Designing a helical minibinder against a Bacteroidota ester cyclase

This site on a Bacteroidota ester cyclase poses a problem of mixed chemistry: its β-strands expose methionine and aromatic side chains among polar and charged ones, with a helical patch alongside. A binder has to cover the nonpolar surface while leaving the charges paired or solvated.

Target sequence: MPNKNSTLTYRWFQEVWNNSRKDAIDEMLDDNAIVHGIEGVNTPGPQGFKVFYDSFKQQFPEVHVEVEEAVSEGEYETSRCTVHATTANNQKVTFSGMTHLKIKNNKIVEAWNNFDFLSMYQQLGFKMALQEEVV

Starting binder, 70 residues: SPSLFEIRMFQLNLRNAMLNRFQEIKDLLLKRAETGDDDEEEIEKKLQEIAQKYDDSVAEIVKVFEAALQ

In silico complex, binder last:
């Protein structure tokens, strides 16, 4: 199996997130790519993902994603990663996730993401609470 | 109100479901690499089964947590 550093997943996180190359989204996502598991990505392709990207970078100006493990076989990749992110107020969060990619013609055509955003919000000081019924 | 234990278990179960999905996909891809099997329809079926198992696990985790809110 290829080294994790030679995977498309590794290059995606390195260029788009760690090096903050927004234009790499256009280079690496197919024009009709379907991205699952990220709230707010509602339009296929780079246009839809860039909405999320801009929002996340606004909340977290500093982002570093470490790819812990990645496997590439044929048109598929899967990875697990750790996200390190810092807010403008210097709050630091660390949370894990996984990605699974379908790749054609050296571009991502479909992606499935599971990220621990609940842990992220808890670290930012949000608490899980029941909404009380109106009396 | 859910207890701190119930909230912790909810978070851990969700994380474990995610890690299990990753592990199952990893094992599938490694097996494909070892066998040289290139049946795209079969691998897509297995990937869909893994995705469905993940969705079912999350639904059960949520159901248990909602019951703890009672």

All structures and binding outcomes here were computed, and none came from an assay.

Initially, the binder's first helix laid Met18, Arg21, Phe22, Ile25 and Leu29 across the target's strands, while its second gathered Ile43, Glu44 and Leu47 around target Tyr76. Each candidate carried binder mutations made on the template, meaning the best design so far.

1. The mutations p.Arg21Met, p.Ile25Val and p.Leu69Gly greatly reduced predicted binding. In the template, Arg21 hydrogen-bonded to target Asn114, Ile25 lay against target Thr78 and His100, and Leu69 touched target Leu130. The candidate could not be placed reliably, leaving the cause unresolved.

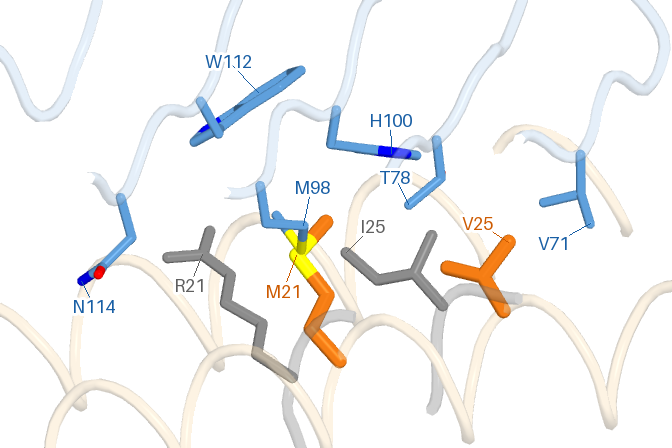
The p.Arg21Met and p.Ile25Val sites near target Thr78, Met98, His100 and Asn114, with old side chains gray, new ones orange and target residues blue. Throughout, dashed lines are the polar contacts of just the one model drawn; the discussion ignores those that don't recur across predictions.

2. Pairing p.Phe10Leu with p.Gln11Glu improved predicted binding. Leu10 kept target Leu118 but gave up Met128, while Glu11 traded a hydrogen bond to target Gln122 for packing against Leu118 and Ser119. Binder Ile7 now reached target Gln122, suggesting a better fit along the helical patch. Both mutations were carried forward.

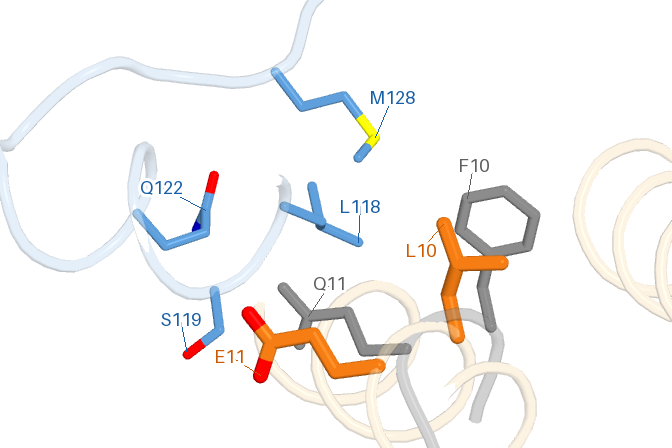
The p.Gln11Glu and p.Phe10Leu sites beside target Leu118, Ser119, Gln122 and Met128.

3. With p.Leu10Phe and p.Arg21Gln, predicted binding was essentially unchanged, and the template stayed. Phe10 regained target Met128. Gln21 reproduced arginine's contact with target Met98 and its hydrogen bond to Asn114, so a positive charge there appeared dispensable.

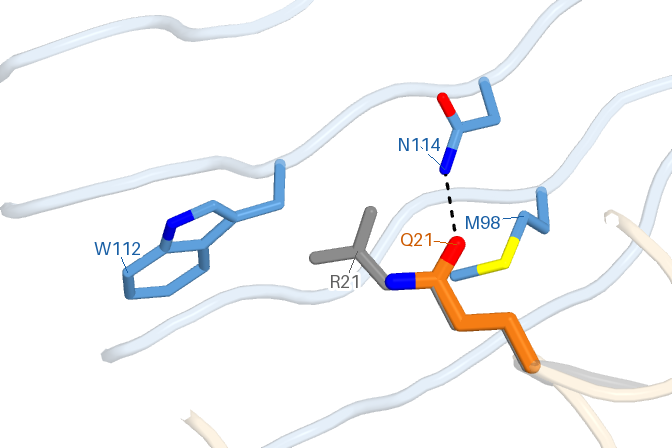
The p.Arg21Gln site with target Met98, Trp112 and Asn114.

4. The candidate carrying p.Leu10Val, p.Ile25Val and p.Leu30Tyr had much lower predicted affinity. Val10 scarcely reached target Leu118, and binder Lys26 lost its packing against target Glu69, although Val25 and Tyr30 retained their neighbours. The shorter valines may have loosened the fit.

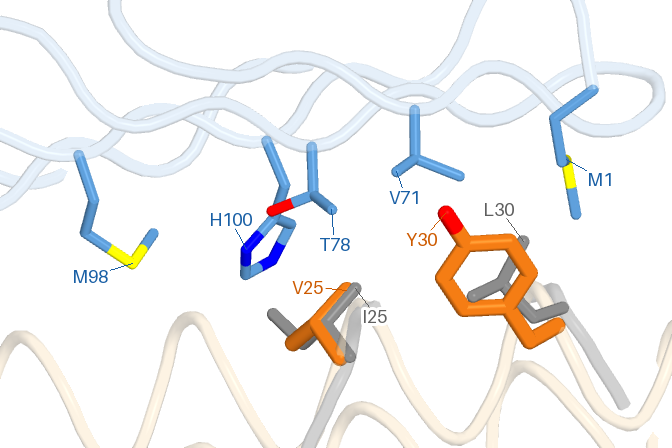
The p.Ile25Val and p.Leu30Tyr sites with target Met1, Val71, Thr78 and His100.

5. Together, p.Ile7Val and p.Ala51Phe were predicted to improve binding. Val7 kept target Gln122 and added Met128. On the second helix, where alanine had made no lasting contact, Phe51 reached target Trp112, plausibly burying more nonpolar surface. Binder Glu40 also gained a salt bridge to target Lys104. This became the template.

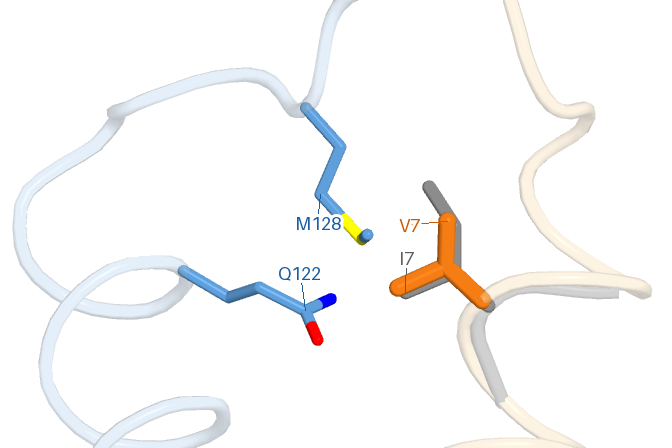
The p.Ile7Val site with target Gln122 and Met128.

6. Introducing p.Arg32Lys and p.Leu69Gly lowered predicted affinity. Lys32 kept the salt bridge to target Glu73 but lost Glu75 and Tyr76, which arginine, with its broader guanidinium group, had also reached. Position 69 had no stable contact either way, but glycine may have frayed the helix, since binder Pro2, Val7 and Phe65 all left target Met128.

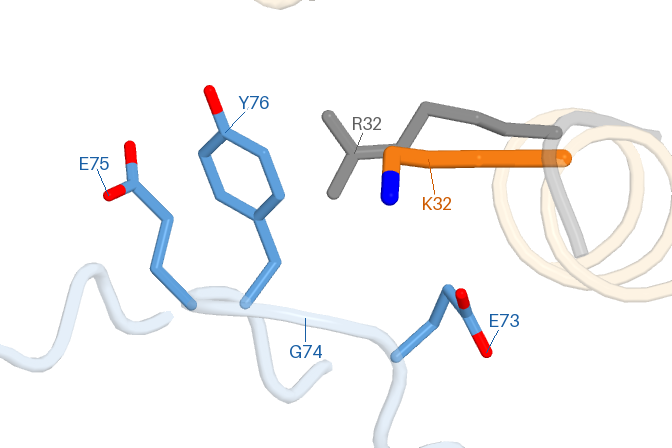
The p.Arg32Lys site with target Glu73, Glu75 and Tyr76.

7. The combination of p.Glu11Ile and p.Phe22Arg was predicted to impair binding severely. Glu11 had contacted target Leu118 and Ser119, and Phe22 had nestled among target Glu69, Thr78, Ser79, Arg80 and Met98. No dependable complex emerged, though burying a cation beside target Arg80 would probably be costly.

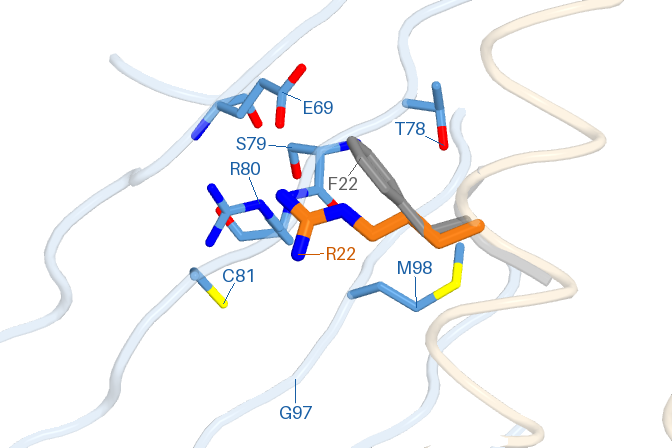
The p.Phe22Arg variant overlaid on the template's pose, near target Glu69, Arg80 and Met98.

8. Predicted affinity was higher with p.Glu6Gln, p.Arg8Glu and p.Arg21Leu, and all three entered the template. Leu21 gave up the hydrogen bond to target Asn114 but stayed against Met98, a nonpolar partner that may suit leucine better. Positions 6 and 8 made no persistent contacts before or after, though they could have contributed through charge or helix stability.

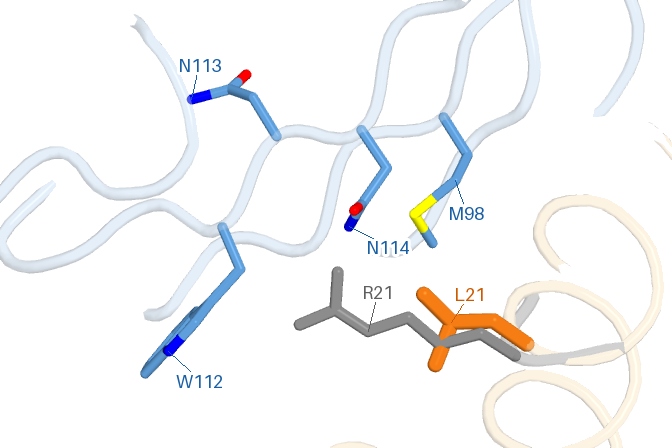
The p.Arg21Leu site with target Met98, Trp112 and Asn114.

9. Combining p.Leu14Asp, p.Leu21Phe and p.Leu29Tyr sharply reduced predicted binding and left the binder's placement uncertain. Leu14 had grazed target Leu118, Leu21 had covered target Met98, and Leu29 had rested on target Val71 and Tyr76. Either the new charge or the bulkier rings could have been responsible.

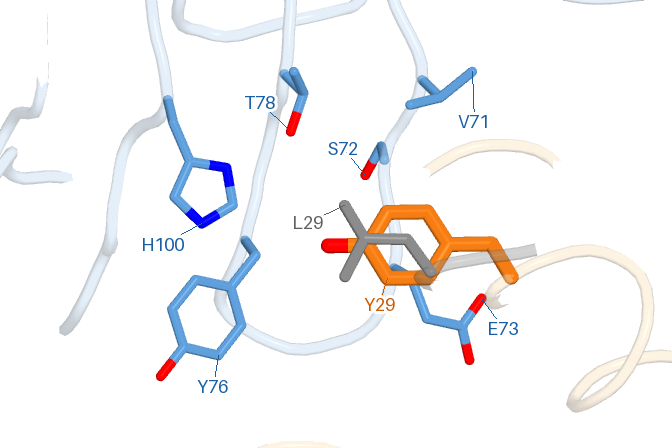
The p.Leu29Tyr site with target Val71, Glu73 and Tyr76.

10. The p.Ile25Val and p.Leu29Ile candidate was expected to be a weaker binder. Both positions kept their partners, with Val25 adding target Met98 and Ile29 adding target Glu73, so local contacts did not explain the decline. Farther away, binder Leu10 and Glu11 both lost target Leu118, hinting that the helix had shifted.

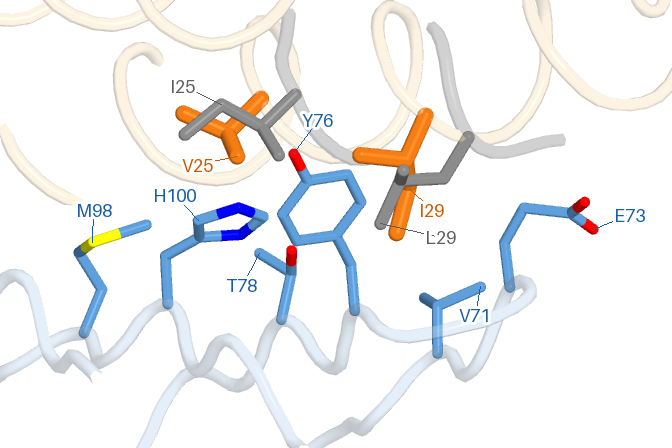
The p.Leu29Ile and p.Ile25Val sites with target Val71, Tyr76, Thr78 and His100.

11. With p.Phe22Ala, p.Leu29Val and p.Glu44Arg, predicted affinity was far lower, and no trustworthy arrangement was found. Alanine removed the ring lying on the strands, and valine shortened the side chain facing target Val71. Glu44 had bonded to target Tyr76 and paired with Lys102, which arginine would presumably repel.

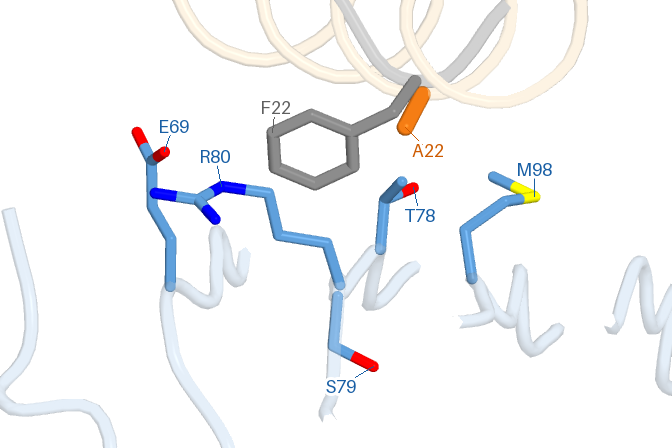
The p.Phe22Ala variant overlaid on the template's pose, near target Thr78, Arg80 and Met98.

12. The mutations p.Arg15Ser, p.Arg32Ile and p.Ile43Glu were predicted to impair binding greatly. Ser15 lost the salt bridge to target Asp116, Ile32 lost those to target Glu73 and Glu75, and neither Ile32 nor Glu43 held on to target Tyr76. Unpairing several charges while uncovering the tyrosine was a likely explanation.

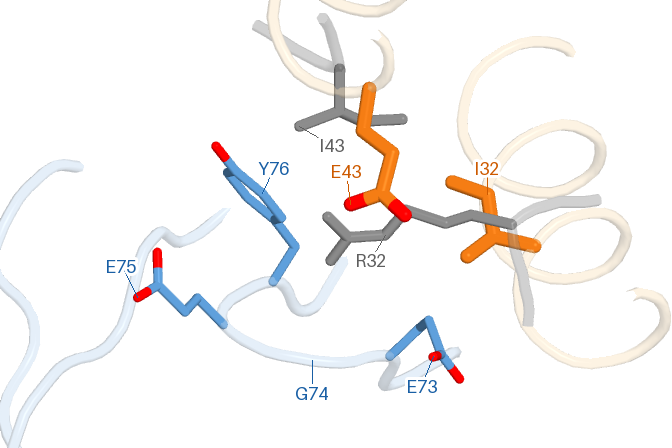
The p.Arg32Ile and p.Ile43Glu sites with target Glu73, Glu75 and Tyr76.

13. Making p.Met18Tyr and p.Phe51Met left predicted binding about the same, and neither was kept. Tyr18 preserved methionine's contacts and added hydrogen bonds to target Ser96 and packing against Asp116. Met51, like phenylalanine, covered target His100 and Trp112. Both positions seemed to accept another large side chain, unless opposing effects cancelled.

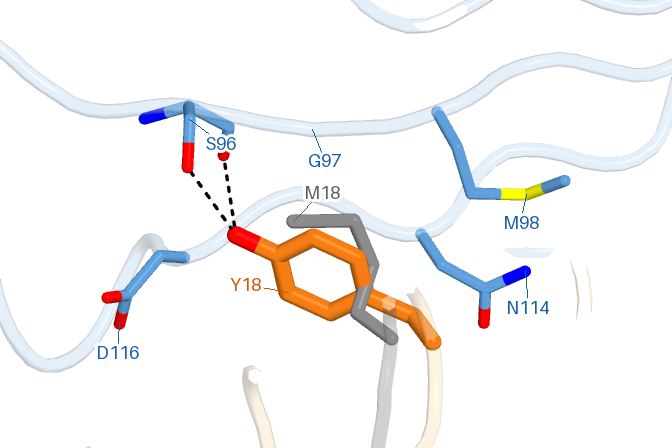
The p.Met18Tyr site with target Ser96, Met98, Asn114 and Asp116.

14. Predicted binding was reduced by p.Leu30Phe with p.Ile43Leu. Phe30 kept target Val71 and added Met1, and Leu43 still touched target Tyr76. The cost may have been indirect, as binder Arg32 lost target Glu75 and Tyr76, and binder Glu40 lost its salt bridge to target Lys102.

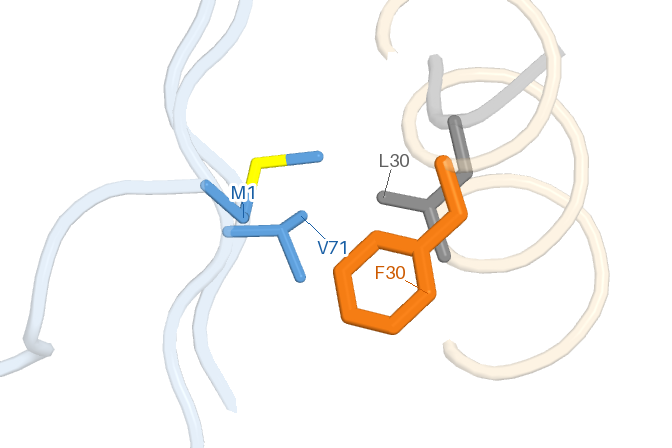
The p.Leu30Phe site with target Met1 and Val71.

15. The candidate with p.Glu11Arg, p.Leu21Phe and p.Phe51Asn was expected to be a much weaker binder. Arg11 exchanged target Ser119 for a hydrogen bond to Gln122, Phe21 added target Asn114, and Asn51 lost target His100. Binder Arg15 and Met18 also parted from target Asp116 and Ser96, respectively, perhaps because the larger side chains displaced the first helix.

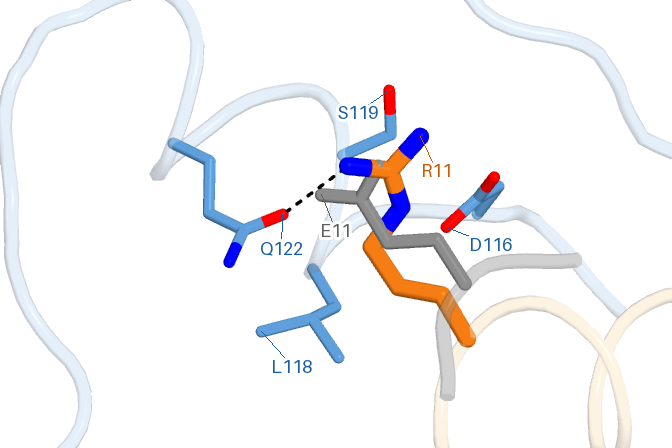
The p.Glu11Arg site with target Asp116, Leu118, Ser119 and Gln122.

16. Introducing p.Phe22Arg, p.Arg32Lys and p.Glu40Met gave far lower predicted affinity, with no credible placement on the target. The ring at 22 and the arginine at 32 were again removed, and methionine could not replace Glu40's salt bridges to target Lys102 and Lys104. Their separate costs remained unknown.

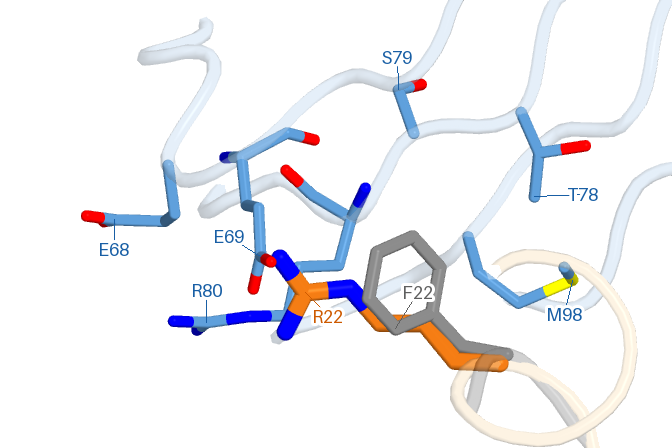
The p.Phe22Arg variant overlaid on the template's pose, near target Glu69, Thr78 and Arg80.

The best design was candidate 8, with predicted binding greatly improved over the start. It carried p.Glu6Gln, p.Ile7Val, p.Arg8Glu, p.Phe10Leu, p.Gln11Glu, p.Arg21Leu and p.Ala51Phe, and its interface was modelled with confidence.

Final sequence: SPSLFQVEMLELNLRNAMLNLFQEIKDLLLKRAETGDDDEEEIEKKLQEIFQKYDDSVAEIVKVFEAALQ

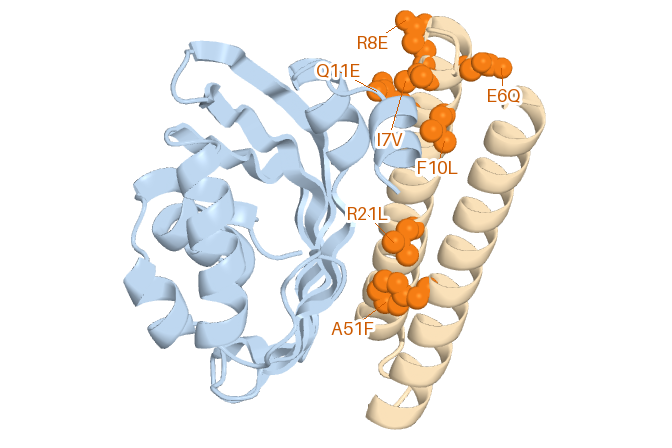
The final complex, with the target pale blue, the binder pale orange and side chains differing from the start as orange spheres.

Because mutations always came in groups, the preferences at single positions were inferences. Over the strands, the predictions favored a nonpolar binder face: Phe22 beside target Arg80 and Met98, Leu21 on target Met98, Ile25 on target Thr78 and His100, and Leu29 on target Val71 and Tyr76. Large side chains suited binder position 18 (methionine or tyrosine) and position 51 (phenylalanine or methionine, reaching target Trp112). Binder Val7, Leu10 and Glu11 suited the helical patch around target Leu118 and Gln122.

Around this core, the predictions favored complementary charges: Arg15 for target Asp116, Arg32 for target Glu73 and Glu75, and Glu40 and Glu44 for target Lys102, with Ile43 covering target Tyr76. They disfavored candidates that broke those pairs, removed the ring at binder position 22, shortened 25 to valine, put aromatic rings at 21, 29 or 30, or placed glycine at 69.